The target was a bacterial thioredoxin family protein: MSLAVIKFSSEECGICHKMSFYDKKVAEELGLEFIDVKMQDTTAYRKYRKILLTQYPDKSEMGWPTYIICNSPEGEFQIVGEVKGGHPKGEFRSRLQEVLDSTGNQN

The starting binder was a nanobody (VHH): DVQLVESGGGVVQPGGSLRLSCVASGYTGSILFMGWYRQAPGKEREKVAHIYRTGIIDYADSAKGRFTISRDESKNTVYLQMNSLRPEDTAAYYCRAYDSKAGKTYWGQGTLVTVSS

In silico complex, binder last:
Amino acid sequence: MSLAVIKFSSEECGICHKMSFYDKKVAEELGLEFIDVKMQDTTAYRKYRKILLTQYPDKSEMGWPTYIICNSPEGEFQIVGEVKGGHPKGEFRSRLQEVLDSTGNQN
Amino acid sequence: DVQLVESGGGVVQPGGSLRLSCVASGYTGSILFMGWYRQAPGKEREKVAHIYRTGIIDYADSAKGRFTISRDESKNTVYLQMNSLRPEDTAAYYCRAYDSKAGKTYWGQGTLVTVSS
């Protein structure tokens, strides 16, 4: 089982750029692999967006950035939580920690 | 602060097994996860496995199917059972803990594992 954060982003997204100064480092401090999926990488973006919309069809209105916390991103992609939008570093860390603390109750 | 002490390293033949232990002491109540990393000579330190306080377990691809991480909460101890060892598993193995309240990572001193043919 492999635990990761998938960031859905765009090179033209100012908030995505501001978050990039710390979002990967924070995720890695929390033990998460970090995958940045930019709209401009059309192959990766379509792949992960298709998988996401299959499981959460109402996410078609997803804004940028959106962080999807998942396990097995290369296998049976299972979403365990999300963080919507940009946040200050401390709040971003807290939101990721909340997702990780809540997943042990799901089975 | 958190202190981590590893033990259980040694020399083993290919195909052998070792069990590593990491004992945590100090302010352990806000540890979000503990885990094992390794560093082979001339290489970067890499993840082997994590165990989160919620019970979620995360393995690197190189560890899947051969290594098992586990926890004894009564002893503040995390284990790494390493089976089917290969020469490429030769490394210093380090325990890591992340304290979510302090926002800090702690490392142990490391324990050496040598797998030699």
């Amino acid at each position: 089982m492999s635990l990761a954060v998938i960031k859905f982003s765009s090179e033209e997204c100012g908030i995505c750029h501001k978050m990039s100064f710390y979002d990967k480092k924070v995720a890695e401090e929390l033990g998460l692999e970090f995958i940045d999926v930019k709209m401009q990488d059309t192959t990766a973006y379509r792949k992960y967006r298709k998988i996401l919309l299959t499981q959460y069809p109402d996410k078609s209105e997803m804004g940028w950035p959106t962080y999807i916390i998942c396990n097995s991103p290369e296998g049976e992609f299972q979403i365990v939580g999300e963080v919507k939008g940009g946040h200050p570093k401390g709040e971003f860390r807290s939101r990721l920690q909340e997702v990780l603390d809540s997943t042990g109750n799901q089975n | 602060d958190v202190q981590l002490v590893e033990s259980g390293g040694g020399v083993v033949q290919p195909g052998g097994s070792l069990r590593l232990s990491c004992v945590a002491s100090g302010y352990t109540g806000s540890i979000l996860f503990m885990g094992w990393y390794r560093q082979a000579p001339g290489k970067e330190r890499e993840k082997v496995a994590h165990i989160y306080r919620t019970g979620i377990i995360d393995y690197a691809d190189s560890a899947k199917g051969r290594f098992t991480i586990s926890r004894d909460e009564s002893k503040n101890t995390v284990y790494l059972q390493m089976n089917s060892l290969r020469p490429e598993d030769t490394a210093a193995y380090y325990c890591r803990a992340y304290d979510s309240k302090a926002g800090k990572t702690y490392w142990g001193q490391g324990t050496l594992v040598t797998v030699s043919s």

Numbering runs sequentially along each chain, without an antibody scheme. All structures and outcomes here were predicted by a model, and none was measured.

The site took in the target's N-terminal residues, a helix end and loop around E29, L30 and G31, and a helix bearing R93, Q97, L100 and D101. At the start, binder Y52 lay against target L3 and L100, binder R53 formed a salt bridge with target D101, and binder Y98 reached between the helices. Each step modified the parent sequence, meaning the best design up to then.

## Step 1: positions 54 and 56

Two CDR2 swaps were assessed: T to A at position 54 and I to L at position 56. T54 had rested on target D101 and hydrogen-bonded to the target L100 backbone, while I56 only grazed target L3 and L100.

The binder was predicted to outperform the starting design and became the parent sequence. A54 kept the D101 contact without the hydrogen bond, and L56 settled against target L3 and T103, although binder Y98 lost its bond to target Q97. Leucine may have reached this largely nonpolar patch better, but the swaps were not separated here.

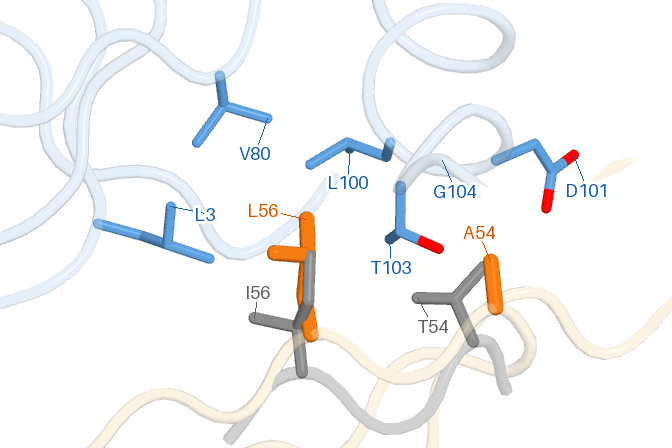
T to A at 54 and I to L at 56 near target L3, L100, D101 and T103, with old side chains gray, new ones orange and target residues blue. Here and below, any dashes link polar atoms that lie close in one sampled model; the description keeps to bonds found in a majority of the models.

## Step 2: positions 54 and 96

The next swaps were A to S at position 54 and R to H at position 96. A54 had touched target D101, and R96 in CDR3 had hydrogen-bonded to the target E29 backbone.

Engineered into the parent sequence, they loosened predicted binding and were dropped. S54 kept the D101 contact and bonded to the target L100 backbone, but H96 made no lasting contact. Histidine's shorter reach may have cost more than serine's bond returned.

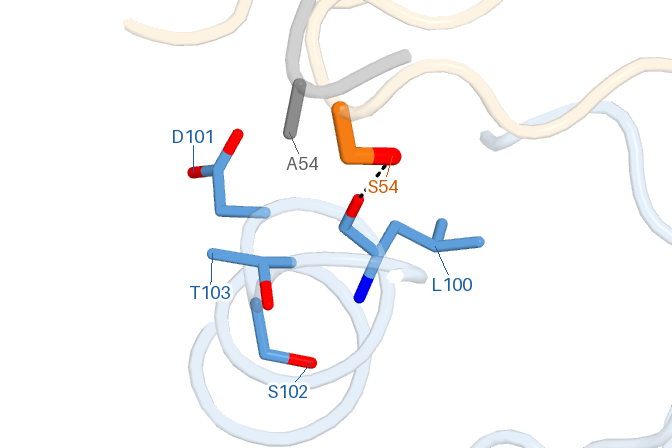
A to S at 54 beside target L100, D101 and S102.

## Step 3: position 50

One change was made in CDR2: H to L at position 50. The histidine had lain against target G31.

The outcome for predicted binding was a steep decline, and the parent sequence stayed. The variant could not be placed reliably on the target. Glycine leaves its backbone exposed, so a flat, polar ring probably suited this spot better than a branched hydrocarbon.

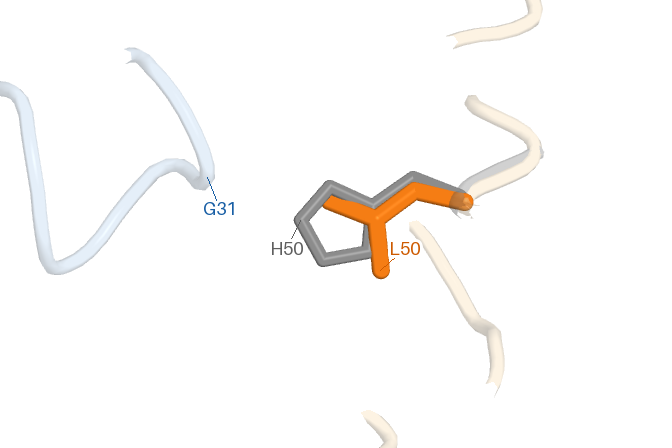
H to L at 50 near target G31, laid onto the parent's pose.

## Step 4: positions 29 and 33

Two CDR1 swaps were assessed: G to F at position 29 and F to M at position 33. G29 had made no regular target contact, and F33 had packed against target L30 and G31.

The binder was predicted to outperform the parent sequence, and both swaps were carried forward. F29 also stayed clear of the target, and M33 only brushed target E29, L30 and G31. Elsewhere, binder L32 gained contact with target Q97 and D101, and binder Y98 bonded to target E29. The benefit may have been indirect, through a resettling of the loops.

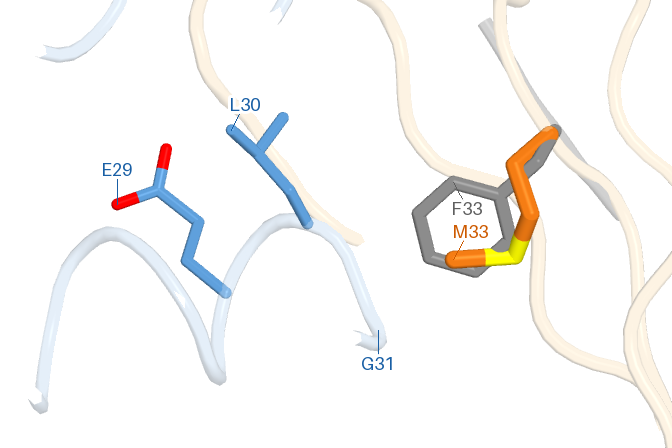
F to M at 33 beside target E29, L30 and G31.

## Step 5: positions 100 and 105

In CDR3, the swaps were S to T at position 100 and T to L at position 105. The backbone of S100 had hydrogen-bonded to target Q97, and T105 had skimmed target E29.

Together they greatly loosened predicted binding and were discarded. No dependable pose emerged. Threonine branches next to the backbone and may have strained the loop, though leucine beside an acidic residue could also have contributed.

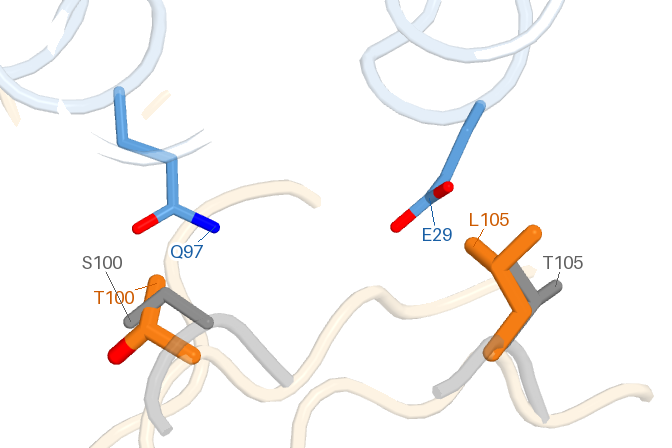
S to T at 100 and T to L at 105 near target E29 and Q97, laid onto the parent's pose.

## Step 6: position 102

One change was made in CDR3: A to L at position 102. The alanine had no consistent contact with the target.

Predicted binding was about the same, so the parent sequence stayed. Leucine found no partner either, suggesting that added nonpolar bulk had nothing to cover here.

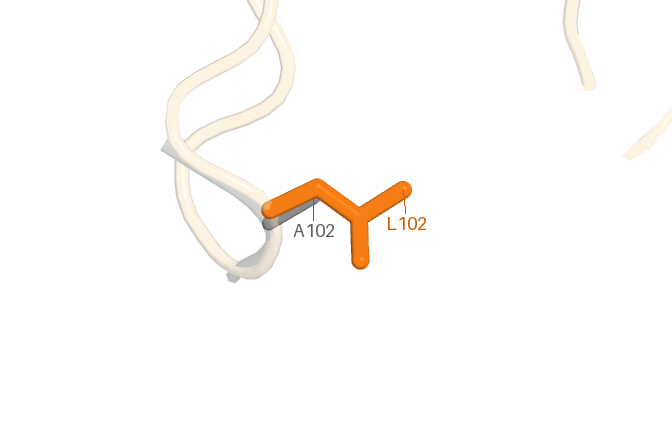
A to L at 102, with no target residue close enough to draw.

## Step 7: positions 54 and 100

This step assessed A to V at position 54 and S to V at position 100. A54 had rested on target D101, and the S100 backbone had bonded to target Q97.

The binder was predicted to underperform the parent sequence badly and was set aside. Its position on the target was uncertain. Both swaps replaced a small residue with a beta-branched one, and either could have crowded the target helix.

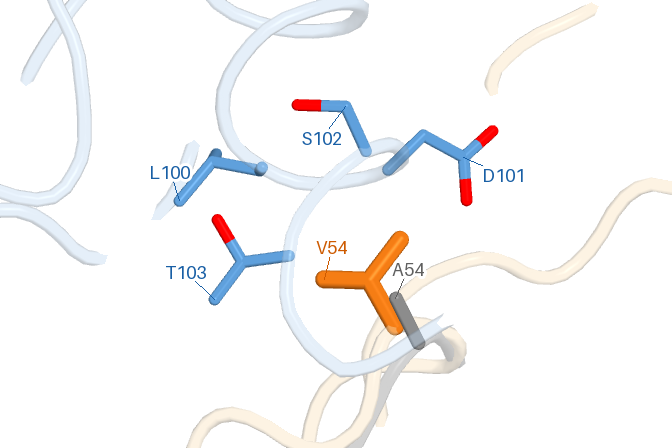
A to V at 54 near target L100 and D101, laid onto the parent's pose.

## Step 8: position 98

The swap was Y to T at position 98. This CDR3 tyrosine had packed against target E29 and L30 and hydrogen-bonded to target E29 and Q97.

Engineered into the parent sequence, it loosened predicted binding and was not kept. T98 still touched L30 and bonded to the E29 backbone, but no longer reached Q97, and binder L32 lost contact with target D101. Threonine was probably too short to span the helices as tyrosine had.

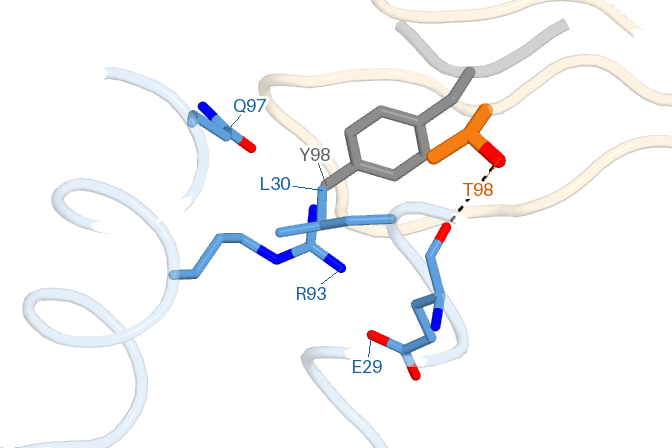
Y to T at 98 among target E29, L30, R93 and Q97.

## Step 9: positions 58 and 96

Two changes were made: D to V at position 58 and R to N at position 96. D58 in CDR2 had touched target S2 and L3 and bonded to the L3 backbone. R96 had bonded to the target E29 backbone.

Predicted binding declined sharply, and the parent sequence stayed. No convincing complex was modelled. Valine's side chain cannot hydrogen-bond and asparagine lacks arginine's reach, so either backbone anchor may have given way.

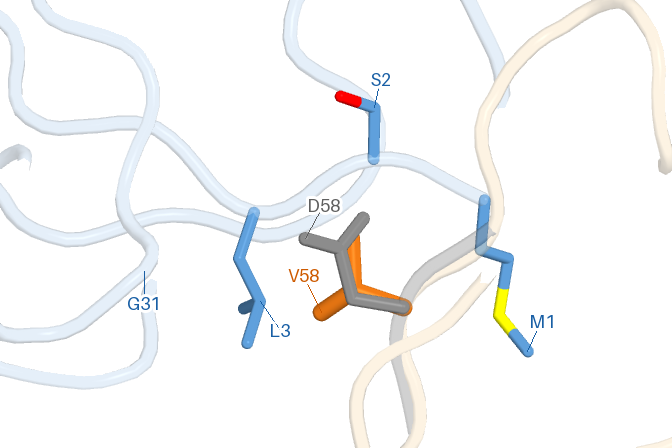
D to V at 58 near target M1, S2 and L3, laid onto the parent's pose.

## Step 10: positions 54 and 56

This step assessed A to N at position 54 and L to V at position 56. A54 had touched target D101, and L56 had covered target L3, L100 and T103.

The binder was predicted to fall far below the parent sequence and was dropped. N54 bonded to the backbone of target L100 and S102, while V56 retained only L3. Binder L32 and Y98 gained packing, but binder D58 and Y98 lost their bonds to target L3 and E29 respectively, and binder K64 left target M1. The new hydrogen bonds apparently could not offset the reduced nonpolar cover and shifted fit.

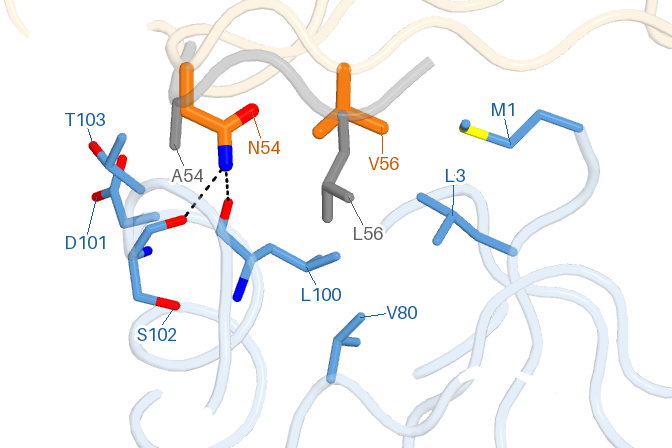
A to N at 54 and L to V at 56 near target L3, L100, S102 and T103.

## Step 11: position 54

The swap was A to T at position 54, restoring the starting residue. The alanine had sat against target D101.

Engineered into the parent sequence, it loosened predicted binding, so alanine stayed. T54 still touched D101, but binder L32 lost that contact and binder Y98 lost its bond to target E29. This isolated swap suggested that a small side chain at 54 let the rest of the interface seat better.

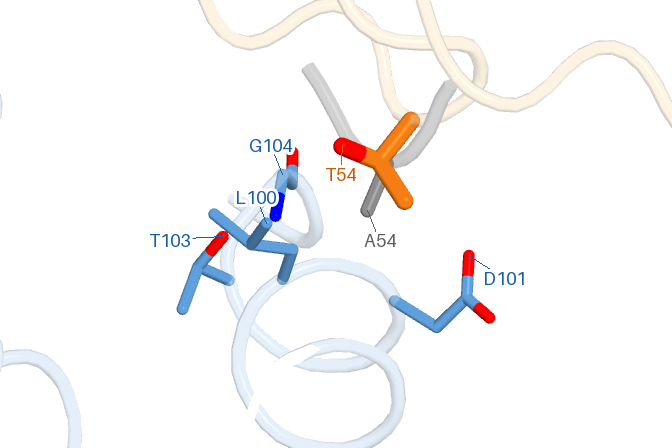
A to T at 54 beside target L100, D101 and T103.

## Step 12: position 98

One change was made: Y to R at position 98. The tyrosine had bonded to target E29 and Q97, with its ring against target E29 and L30.

The outcome for predicted binding was a large decline, and the swap was discarded. The model found no trustworthy pose. Although target E29 offered an opposite charge, arginine probably replaced the ring's packing poorly and may have been repelled by nearby target R93.

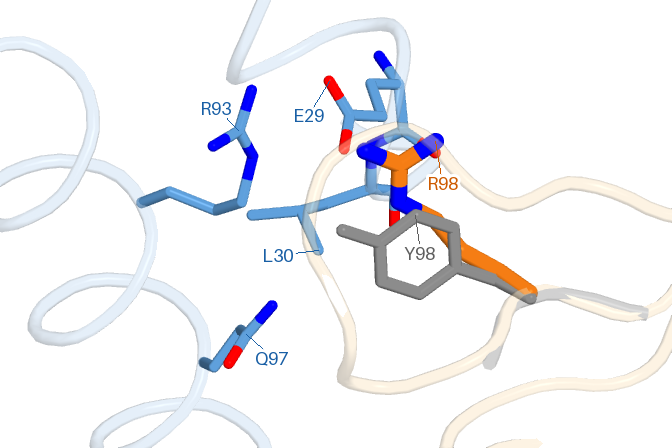
Y to R at 98 among target E29, L30, R93 and Q97, laid onto the parent's pose.

## Step 13: positions 56 and 98

This step assessed L to N at position 56 and Y to F at position 98. L56 had packed against target L3, L100 and T103, and Y98 had linked target E29 and L30 with Q97.

The binder was predicted to underperform the parent sequence severely and was not kept. Its docking was unresolved. Asparagine put a polar amide against leucines and phenylalanine removed a hydrogen-bonding hydroxyl, so either could have been responsible.

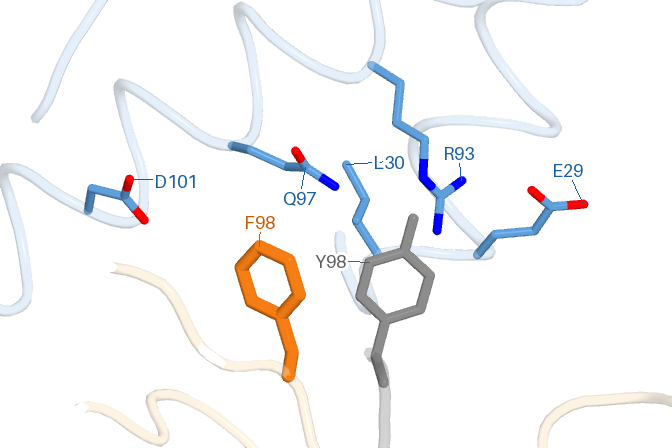
Y to F at 98 near target E29, L30 and Q97.

## Step 14: positions 32 and 100

The swaps were L to F at position 32 and S to G at position 100. Binder L32 in CDR1 had lain against target Q97 and D101, and the S100 backbone had bonded to Q97.

Together they roughly preserved predicted binding, and the parent sequence stayed. F32 touched target L30, Q97 and L100, and G100 kept the backbone bond, which needed no side chain. Binder H50 and D58 lost their bonds to the backbone of target G31 and L3, and D58 left target S2, perhaps cancelling any gain from the ring.

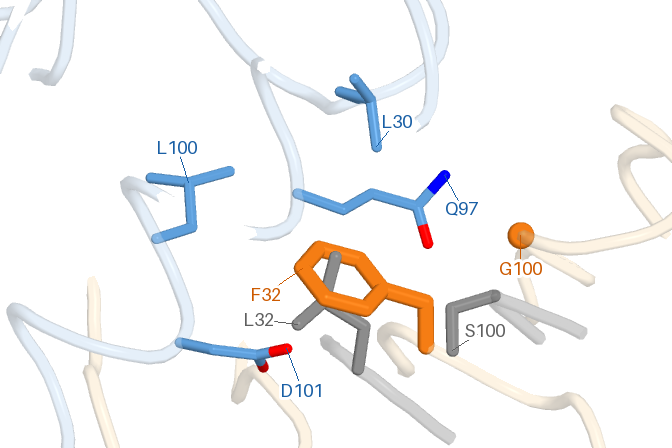
L to F at 32 and S to G at 100 near target L30, Q97 and L100.

## Step 15: positions 32 and 59

Two changes were made: L to S at position 32 and Y to F at position 59. Binder L32 had packed against target Q97 and D101, and Y59 in CDR2 had shared a backbone-to-backbone hydrogen bond with target M1.

Predicted binding declined, and neither swap was kept. F59 preserved its bond. S32 bonded to target Q97, while binder Y98 and S100 both lost their bonds to it. Lost bulk at 32 seemed the likelier cause, although it was not tested alone.

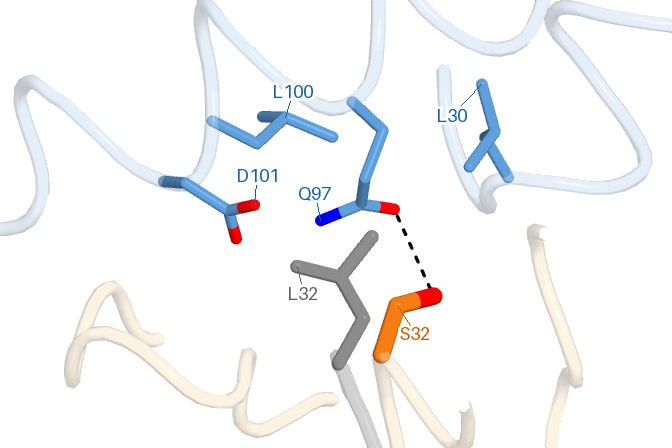
L to S at 32 near target Q97, L100 and D101.

## Step 16: positions 57 and 98

This step assessed I to M at position 57 and Y to K at position 98. I57 in CDR2 had only brushed target M1, while Y98 had engaged target E29, L30 and Q97.

The binder was predicted to perform far worse than the parent sequence and was dropped. No reliable binding mode appeared. As with arginine, a flexible cation probably could not replace the ring, though methionine's share remained unknown.

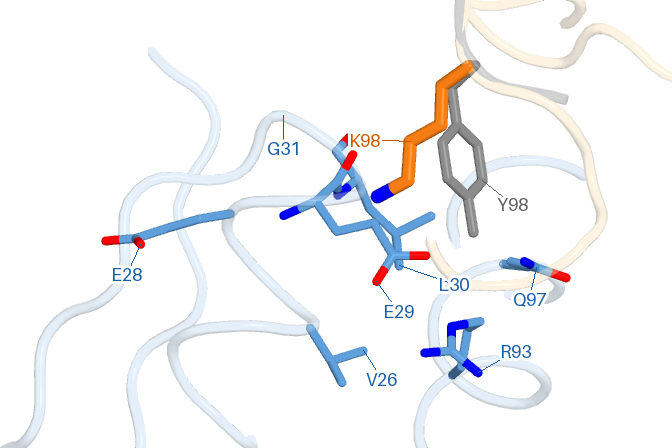
Y to K at 98 among target E29, L30, R93 and Q97, laid onto the parent's pose.

## Step 17: positions 56 and 103

The swaps were L to K at position 56 and G to V at position 103. L56 had covered target L3, L100 and T103, and G103 in CDR3 had grazed target E29.

Engineered into the parent sequence, they greatly loosened predicted binding and were discarded. The complex could not be modelled with confidence. A charge on the leucine patch was a plausible cause, but valine may also have distorted CDR3.

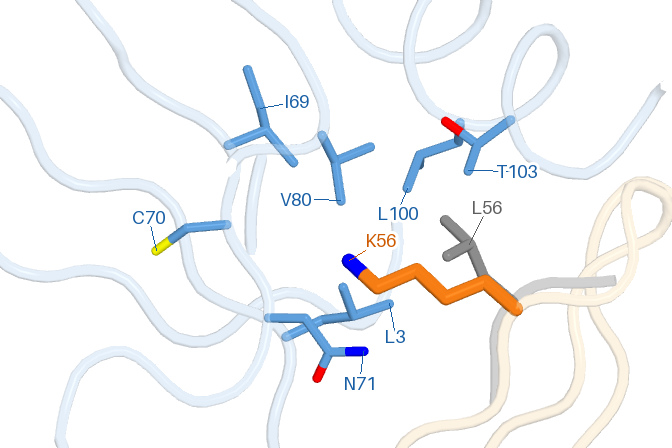
L to K at 56 near target L3, V80 and L100, laid onto the parent's pose.

## Step 18: position 103

One change was made: G to P at position 103. The glycine had made only glancing contact with target E29.

The outcome for predicted binding was an improvement, and the swap was kept. P103 packed against target R93. Proline's ring supplied a small nonpolar surface and may also have held the loop in a suitable shape.

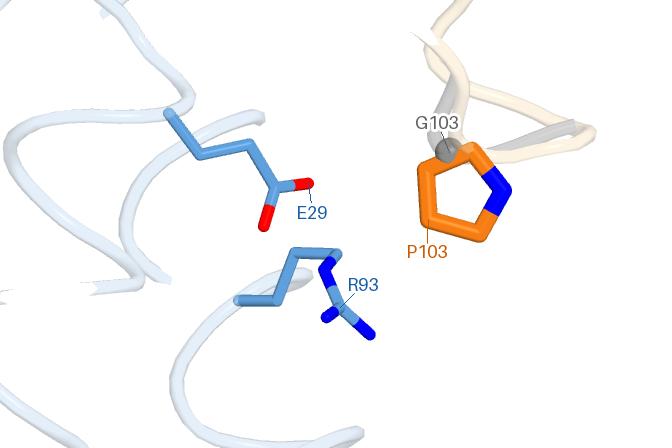
G to P at 103 near target E29 and R93.

## The design and its target

The best design overall came from step 18: DVQLVESGGGVVQPGGSLRLSCVASGYTFSILMMGWYRQAPGKEREKVAHIYRAGLIDYADSAKGRFTISRDESKNTVYLQMNSLRPEDTAAYYCRAYDSKAPKTYWGQGTLVTVSS

It carried F29, M33, A54, L56 and P103. Its interface was modelled with confidence, and it was predicted to bind far better than the start.

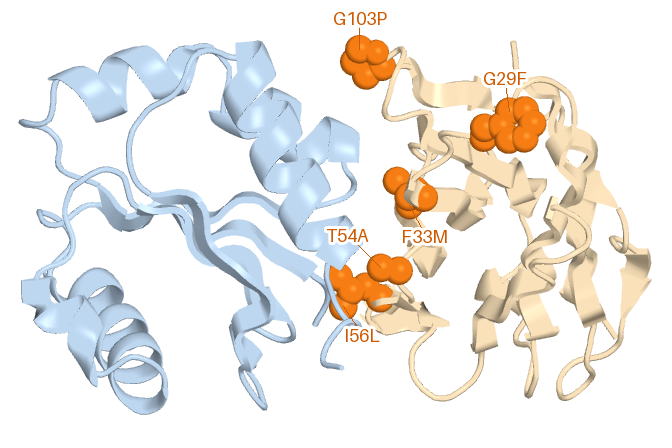
The whole final complex, with the target pale blue, the binder pale orange and side chains that differ from the start as orange spheres.

The predictions favored tyrosine at binder position 98, spanning target E29, L30 and Q97, histidine at 50 against target G31, alanine at 54 beside target D101, and proline at 103 against target R93. From paired swaps, they less certainly favored leucine at 56 over target L3 and L100, a bulky nonpolar residue at 32, a small unbranched one at 100, arginine at 96 for the target E29 backbone, and aspartate at 58 by the target's N-terminus. Binder Y52 on target L3 and L100 and the salt bridge from binder R53 to target D101 were present at both start and finish, but were never varied.

The predictions disfavored short or positively charged residues at 98, leucine at 50 and side chains larger than alanine at 54. More tentatively, they disfavored shorter, polar or charged replacements at 56 and beta-branching at 100. New hydrogen bonds did not by themselves improve predicted binding, so the designs they favored kept a close fit and nonpolar cover on the target's leucines.